# Designing a nanobody against an N-acetyltransferase

The target is an N-acetyltransferase from a Rhodospirillaceae bacterium.

Target sequence: MDDTTIRVINDDTVVIANDNTTIGYATFEKASGTLSYIFVNPAFRRRGYGARLLAASEKEAKKPLKPAEPISPLGRKFFSIIAKV

Starting nanobody, numbered sequentially along the chain: QVQLQESGGGLVQAGGSLRLSCAASEHDSSTFYMGWFRQAPGKEREFVAAIDVRVGLPYYADSVKGRFTISRDNAKRTQYLQMSSLKPEDTAVYYCAALGSLILSRDPGDWDYWGQGTQVTVSS

Folding the sequences together gives this model.
């Protein structure tokens, strides 16, 4: 069973975790419509958690989000993949 | 290097409350979790609680869920363990610790820095 939970913290952060550890999180700025940072623990990558973090962040911001500059190399790859969907 | 200092231990009656504090001497950007372990006489150290320092998400041992709350003040580099509904079985030396792994481990052998410990005694 998928025991993961998604939580919103301080209106600017979305966290995905299971009972044992943090899987990933994202930070965003509602006013500018930007995703400031996204992180997925390497042990959990390529399992859709990044897309889930983006979707939950956009739901909380109530608008599409664009990457803030500069972003990590993984963040650049992530947005490239999502943009092609 | 980073030094951890616990405080707040003491003697309390069963059903009572106690708040432990742990302050870090300086910031360590490679620390991802701060936590508490405890060791009762004749037993091994056991995991109590941890907090992800980046996002503030807490984790608890089953034996303390609903009774203990971990929190952190990042500006003070201090985490707290609020203990409520205390039982004699909670009597132990409580240790603050720091973990530099992205995956939370409940094995004390995986944790990098330790405080000196603070005694909590719960009388029946």
């Amino acid at each position: 069973m998928d025991d993961t939970t998604i939580r919103v913290i301080n209106d600017d952060t979305v966290v995905i975790a299971n009972d044992n550890t943090t899987i990933g999180y994202a930070t965003f700025e509602k006013a500018s419509g930007t995703l400031s940072y996204i992180f997925v623990n390497p042990a959990f990558r390529r399992r859709g958690y990044g897309a889930r973090l983006l979707a939950a962040s956009e739901k909380e911001a109530k608008k599409p989000l664009k990457p803030a500059e500069p972003i990590s190399p993984l963040g650049r790859k992530f947005f490239s993949i999502i943009a092609k969907v | 290097q980073v030094q951890l200092q616990e405080s707040g231990g003491g003697l309390v009656q069963a059903g009572g409350s106690l708040r432990l504090s742990c302050a870090a001497s300086e910031h360590d950007s490679s620390t991802f979790y701060m936590g508490w372990f405890r060791q009762a006489p004749g037993k091994e150290r056991e995991f109590v609680a941890a907090i992800d320092v980046r996002v503030g998400l807490p984790y608890y041992a089953d034996s303390v869920k609903g009774r203990f709350t971990i929190s952190r003040d990042n500006a003070k580099r201090t985490q707290y363990l609020q203990m409520s509904s205390l039982k004699p079985e909670d009597t132990a030396v409580y240790y603050c610790a720091a973990l530099g792994s992205l995956i939370l481990s409940r094995d004390p052998g995986d944790w990098d820095y330790w405080g000196q410990g603070t005694q909590v005694t719960v009388s029946s």

All structures and binding changes here come from computational prediction, and none is measured.

Step 1. Here is what D52N with L102H does to this binder: it sharply lowers predicted affinity. In the starting design, Asp52 in CDR2 hydrogen-bonds to target Thr22, while Leu102 in CDR3 rests against target Phe39 and hydrogen-bonds through its backbone to target Asn41. The edits remove a charge and make a hydrophobic contact more polar. The variant has no reliable docking position, and either edit could be responsible.

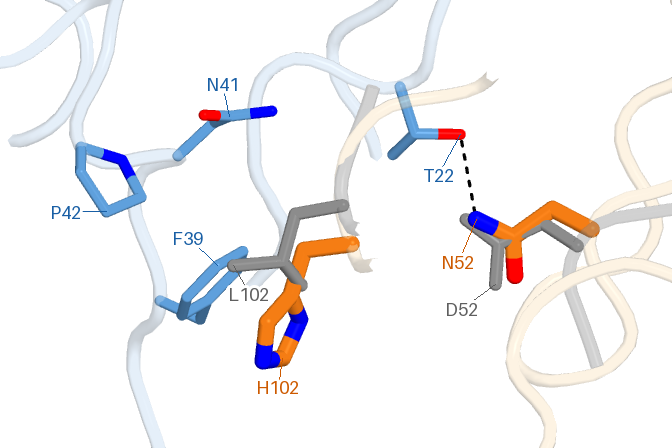
L102H and D52N beside target Thr22, Phe39, Asn41 and Pro42, with old side chains gray, new ones orange and target residues blue. Here and below, any dashes link polar atoms that lie close in one sampled model; the text counts only contacts that most of the models share.

Step 2. In complex with the target, D52N with L104F is predicted to be a strongly affinity-reducing change. Leu104 in CDR3 lies against the target's loop residue Thr21 and makes a backbone hydrogen bond to it. A phenyl ring may be too bulky there, but no dependable complex emerges to show this. D52N appears in both losses, which casts suspicion on it.

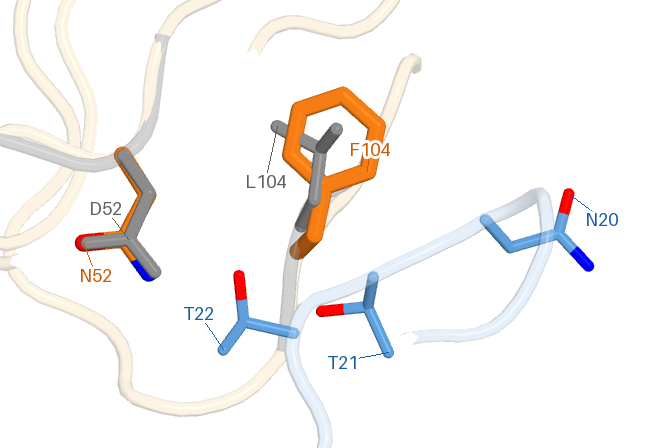
L104F and D52N, laid onto the earlier design's pose, near target Asn20, Thr21 and Thr22.

Step 3. Our model suggests that L57Y with I103T enhances recognition of the target. Leu57 in CDR2 touches only target Arg7, whereas the broader tyrosine also covers Val15 and Ala17 on the target's strands. In CDR3, Thr103 keeps isoleucine's contact with target Thr21 and adds a hydrogen bond to Asn41. Binder Leu102 also gains target Pro42, while binder Tyr59 loses target Asp19. Both edits plausibly help, and both are carried forward in the current lead.

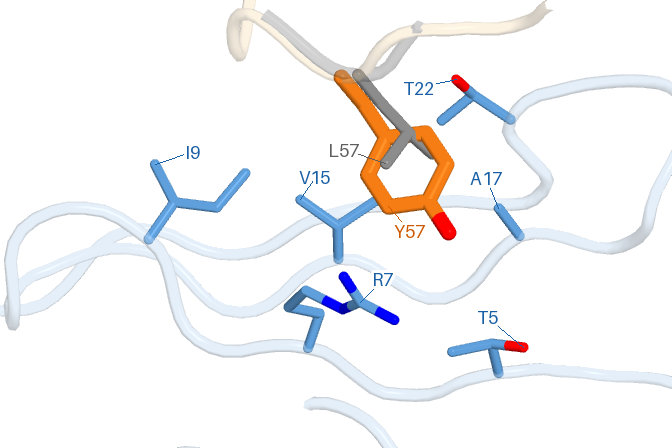
L57Y with target Arg7, Val15, Ala17 and their neighbors.

Step 4. If V55I is introduced, the predicted verdict for binding is essentially no change. Val55 in CDR2 sits against the target's strand residues Thr13, Val15 and Tyr25. Isoleucine keeps the Val15 and Tyr25 contacts and loses Thr13. A similar branched hydrophobic side chain apparently does the same job, and the current lead keeps valine.

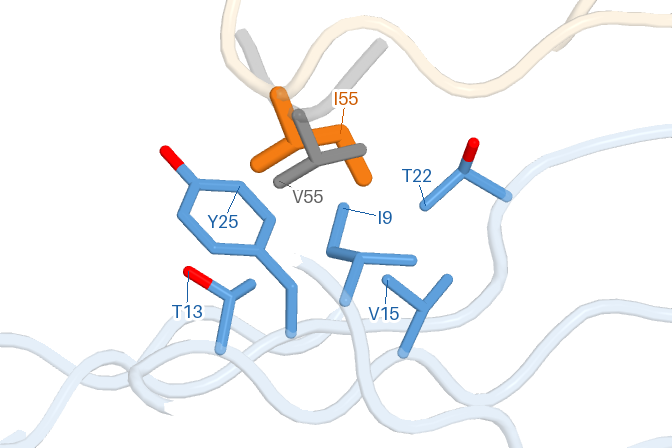
V55I among target Ile9, Thr13, Val15, Thr22 and Tyr25.

Step 5. The variant with D52S and T103V behaves in the model as a severely compromised binder. Serine is shorter than Asp52 and uncharged, so it may not sustain the bond to target Thr22. Valine has threonine's shape but lacks the hydroxyl suited to bonding with target Asn41. The model cannot place this variant with confidence, and the two effects remain entangled.

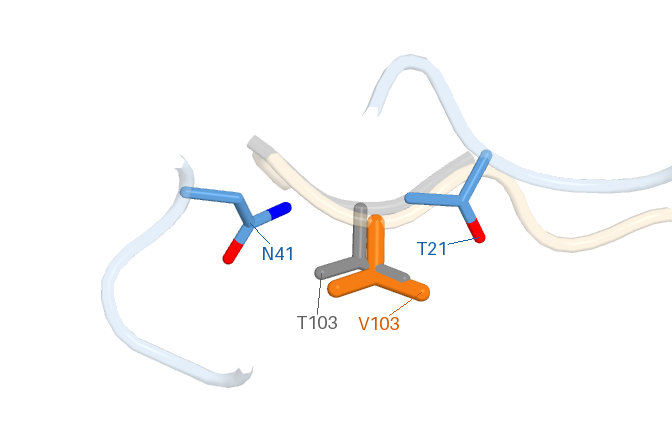
T103V beside target Thr21 and Asn41.

Step 6. The short version for Y57I with Y59E: much worse predicted binding. In the current lead, Tyr57 covers target Arg7, Val15 and Ala17. Tyr59, also in CDR2, lies against target Ala17, Asn20 and Thr21, and hydrogen-bonds to both the backbone and side chain of Thr22. The edits remove both rings and put a negative charge near target Asp19. Either change might explain why no settled binding mode is found.

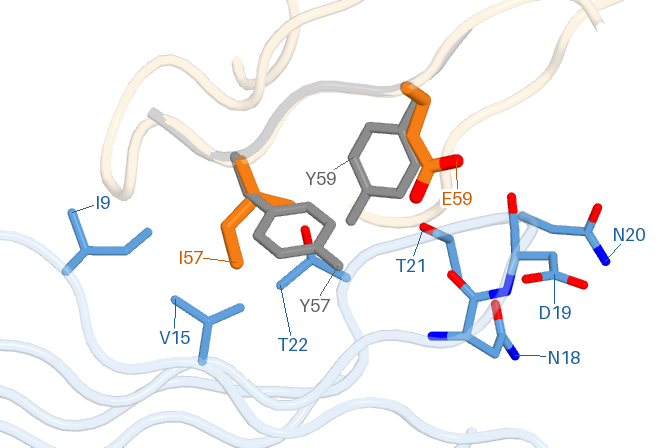
Y59E and Y57I, laid onto the earlier design's pose, near target Ile9, Val15 and Asn18 through Thr22.

Step 7. Here is what Y59S with L102Q does in the model: it greatly lowers affinity. Serine retains a hydroxyl but has nothing like tyrosine's reach toward the target loop around Thr21. Glutamine puts a polar amide where Leu102 meets the nonpolar rings of target Phe39 and Pro42. Both are plausible liabilities, though the predicted complex is too uncertain to inspect.

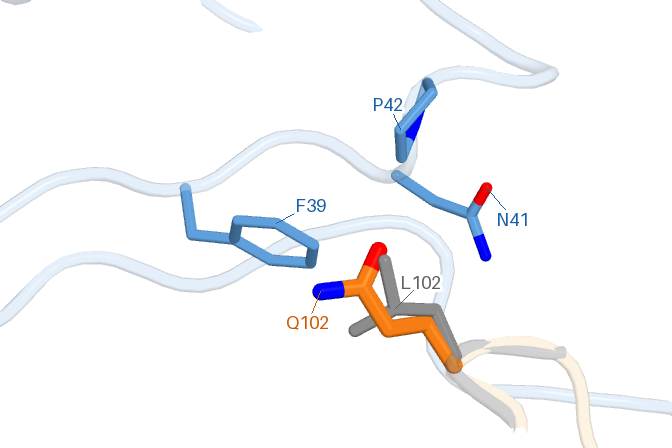
L102Q beside target Phe39, Asn41 and Pro42.

Step 8. For the bound nanobody, G100R is computed to be an affinity-enhancing change. Neither glycine nor arginine at this CDR3 position makes a persistent contact with the target, so the contacts do not explain the gain. Replacing a flexible glycine might steady the loop, but that is conjecture. Arg100 joins the current lead.

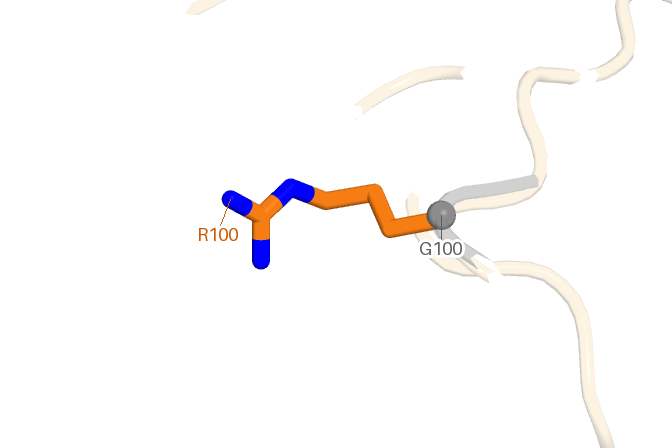
G100R, with no target residue close enough to be drawn.

Step 9. Our model suggests that V55M with Y59Q badly hinders recognition of the target. Methionine is hydrophobic, but longer and more flexible than the valine that fits against target Val15 and Tyr25. Glutamine can hydrogen-bond, but lacks the flat ring that Tyr59 lays on target Asn20 and Thr21. No trustworthy arrangement results, and this is another loss involving the removal of Tyr59.

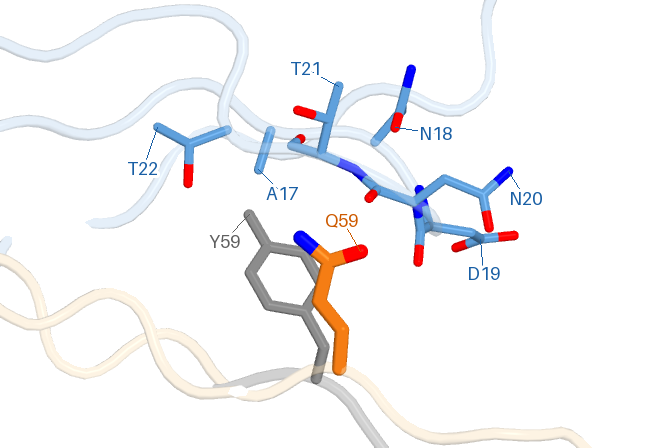
Y59Q beside the target stretch from Ala17 to Thr22.

Step 10. With G56S introduced, the expected verdict for binding is little or no change. This CDR2 position lies between two contacting binder residues, Val55 and Tyr57, yet neither glycine nor serine consistently touches the target. A small side chain seems tolerated here without adding anything, and Gly56 stays.

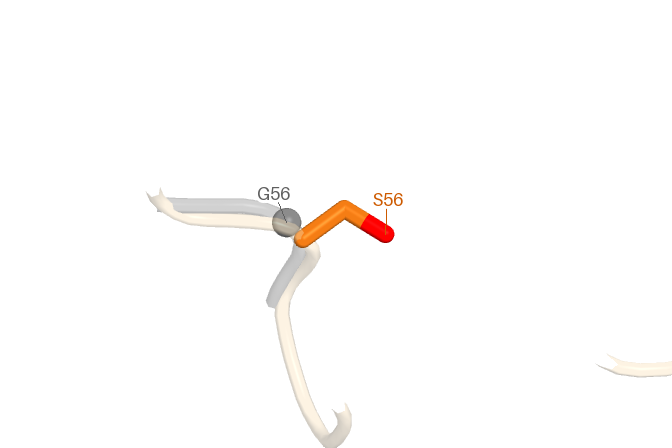
G56S, with no target residue near enough to show.

Step 11. The variant with L104N and P108A behaves computationally as an improved binder. Leu104 lies against target Asn20 and Thr21, with a backbone hydrogen bond to Thr21. Asn104 keeps both Thr21 interactions and engages Asn20 through hydrogen bonds, using its own backbone and also its amide, which reaches the target's backbone. Such a side chain suits a polar loop. Position 108 in CDR3 makes no lasting target contact as proline or alanine. L104N is thus the more visible explanation, though it is not isolated. Both edits enter the current lead.

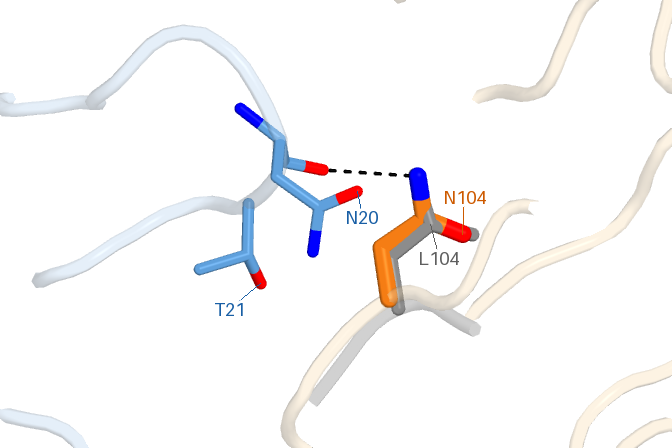
L104N beside target Asn20 and Thr21.

Step 12. The short version for Y33H with D52N: binding is predicted to be far weaker. Tyr33 in CDR1 hydrogen-bonds to target Thr21 and Thr22, including the backbone of Thr22. Histidine is shorter and may not span that distance, while D52N alters another of Thr22's partners. With both changed, the model finds no convincing way to dock the nanobody.

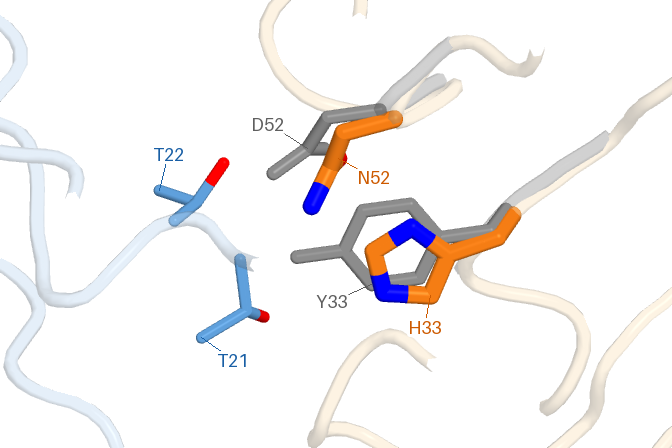
Y33H and D52N, laid onto the earlier design's pose, near target Thr21 and Thr22.

Step 13. Here is what Y33M does to the binder: it lowers predicted affinity by a wide margin. Methionine has no hydroxyl to replace the bonds to target Thr21 and Thr22, and it holds no stable contact with the target. Binder Arg54 also loses its contact with target Phe39. Because this edit stands alone, it shows that the prediction depends on position 33 itself.

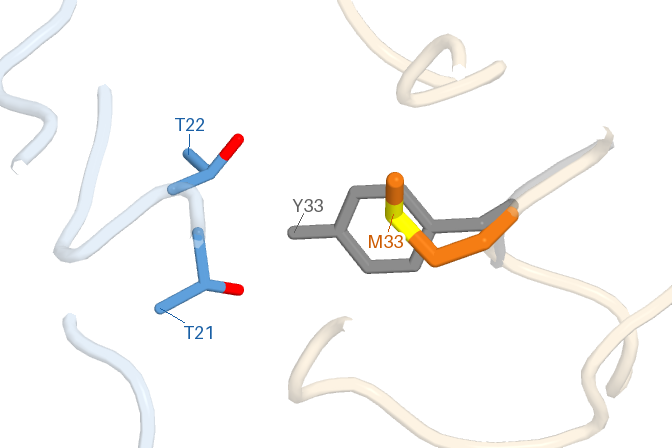
Y33M beside target Thr21 and Thr22.

Step 14. In the modelled complex, V55D is a strongly affinity-reducing change. Valine's nonpolar contact with target Val15 and Tyr25 is exchanged for a carboxylate, and no credible bound structure remains. Burying a charge against hydrophobic groups is costly. Together with the tolerance for isoleucine, this suggests that position 55 needs to be nonpolar.

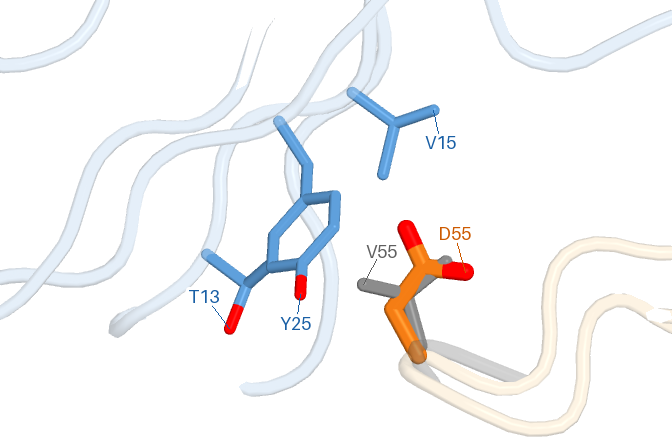
V55D, laid onto the earlier design's pose, near target Thr13, Val15 and Tyr25.

Step 15. Our model suggests that D52H with V55L hinders recognition of the target, though less than the earlier pairs involving position 52. His52 touches target Thr22 without aspartate's hydrogen bond, and binder Tyr33 loses its bond to that threonine's side chain. Leu55 keeps target Val15 and Tyr25 and adds Ile9 and Thr22. Binder Arg54 gains a hydrogen bond to target Tyr25 but loses Phe39, and binder Tyr59 picks up target Asp19. The added contacts seemingly fail to repay the weakened bonding around Thr22.

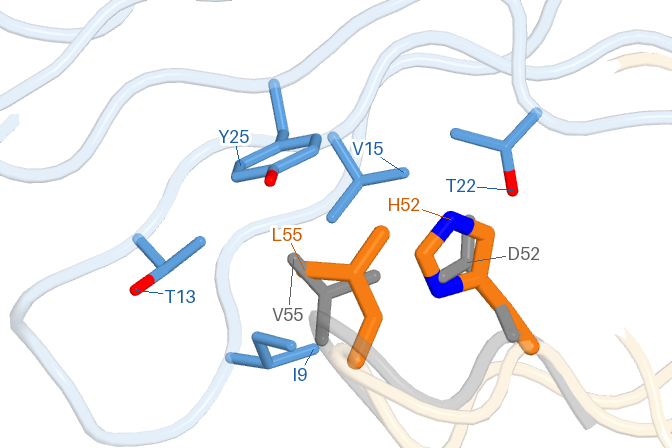
V55L and D52H among target Ile9, Thr13, Val15, Thr22 and Tyr25.

Step 16. If Y33G is introduced, the computed verdict for binding is severe impairment. Glycine removes the entire side chain that bonds to target Thr21 and Thr22, and the nanobody's placement becomes uncertain. Since the sizeable methionine also fares poorly, filling the space seems insufficient. The hydroxyl, held out on a rigid ring, is probably what matters.

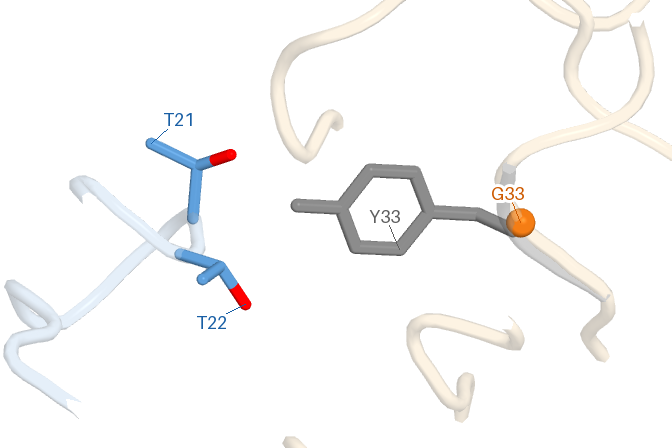
Y33G, laid onto the earlier design's pose, near target Thr21 and Thr22.

Step 17. The variant with Y59S and L102F is modelled as a heavily compromised binder. Ser59 only grazes target Asp19 and Asn20, giving up tyrosine's packing and its hydrogen bonds to Thr21 and Thr22. Phe102 preserves leucine's interactions with target Phe39, Pro42 and Asn41 and adds a backbone bond to Thr21. Binder Asn104 also gains packing against target Asn20. The contacts point toward Y59S as the cause, without establishing that L102F is harmless.

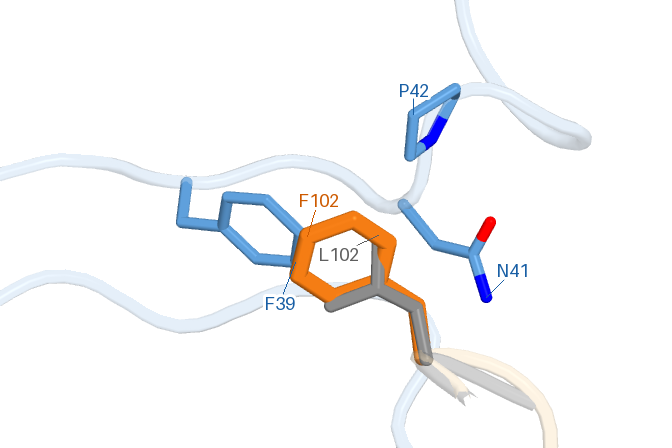
L102F beside target Phe39, Asn41 and Pro42.

Step 18. The short version for Y59N: binding is expected to be worse. Asparagine merely brushes the target loop from Asn18 to Thr21, losing tyrosine's packing and hydrogen bonds. Binder Tyr33 also loses its bond to the side chain of target Thr22, although binder Asn104 gains packing against target Asn20. This single edit gives a milder loss than the pairs involving position 59, and it suggests that polarity cannot substitute for tyrosine's ring and reach.

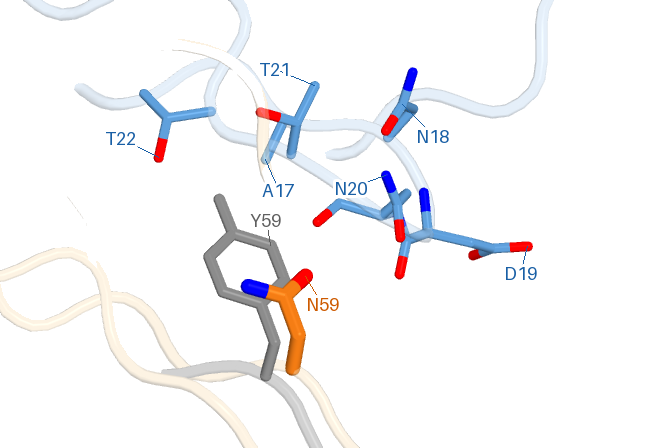
Y59N beside target Ala17 through Thr22.

The best design overall is the current lead from step 11, carrying L57Y, G100R, I103T, L104N and P108A. It is predicted to bind far better than the starting nanobody, and its interface is modelled with confidence.

Final sequence: QVQLQESGGGLVQAGGSLRLSCAASEHDSSTFYMGWFRQAPGKEREFVAAIDVRVGYPYYADSVKGRFTISRDNAKRTQYLQMSSLKPEDTAVYYCAALRSLTNSRDAGDWDYWGQGTQVTVSS

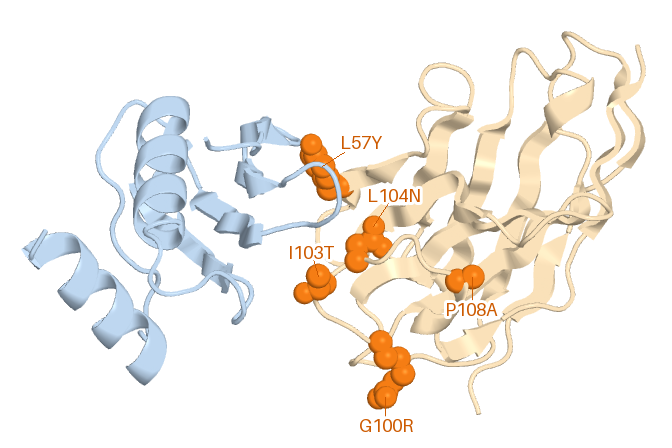
The final complex, with the target pale blue, the binder pale orange and side chains that differ from the start as orange spheres.

The predictions favor a binder that surrounds the target's Asn20–Thr22 loop with hydrogen bonds. Binder Tyr33 and Tyr59 are central, and single replacements at either position weaken predicted binding. Asp52 also bonds to target Thr22 and is best kept, although it is only ever changed alongside another residue. In CDR3, the favored design has small polar side chains, with Thr103 bonding to target Asn41 and Asn104 to the backbone of target Asn20. Binder Arg106 reaches the backbone of target Asp19.

Beside that loop, the predictions favor nonpolar packing. Valine or isoleucine at binder position 55 suits target Val15 and Tyr25, and binder Tyr57 spreads across target Arg7, Ile9, Val15 and Ala17. Binder Leu102 meets target Phe39 and Pro42, while binder Arg54 lies against target Tyr25 and Phe39. Arg100 is favored for reasons the contacts do not reveal. The changes to avoid are shortening or removing the tyrosines at 33 and 59, putting a negative charge at 55, and trading away the hydrogen bonds at target Thr22 for extra packing.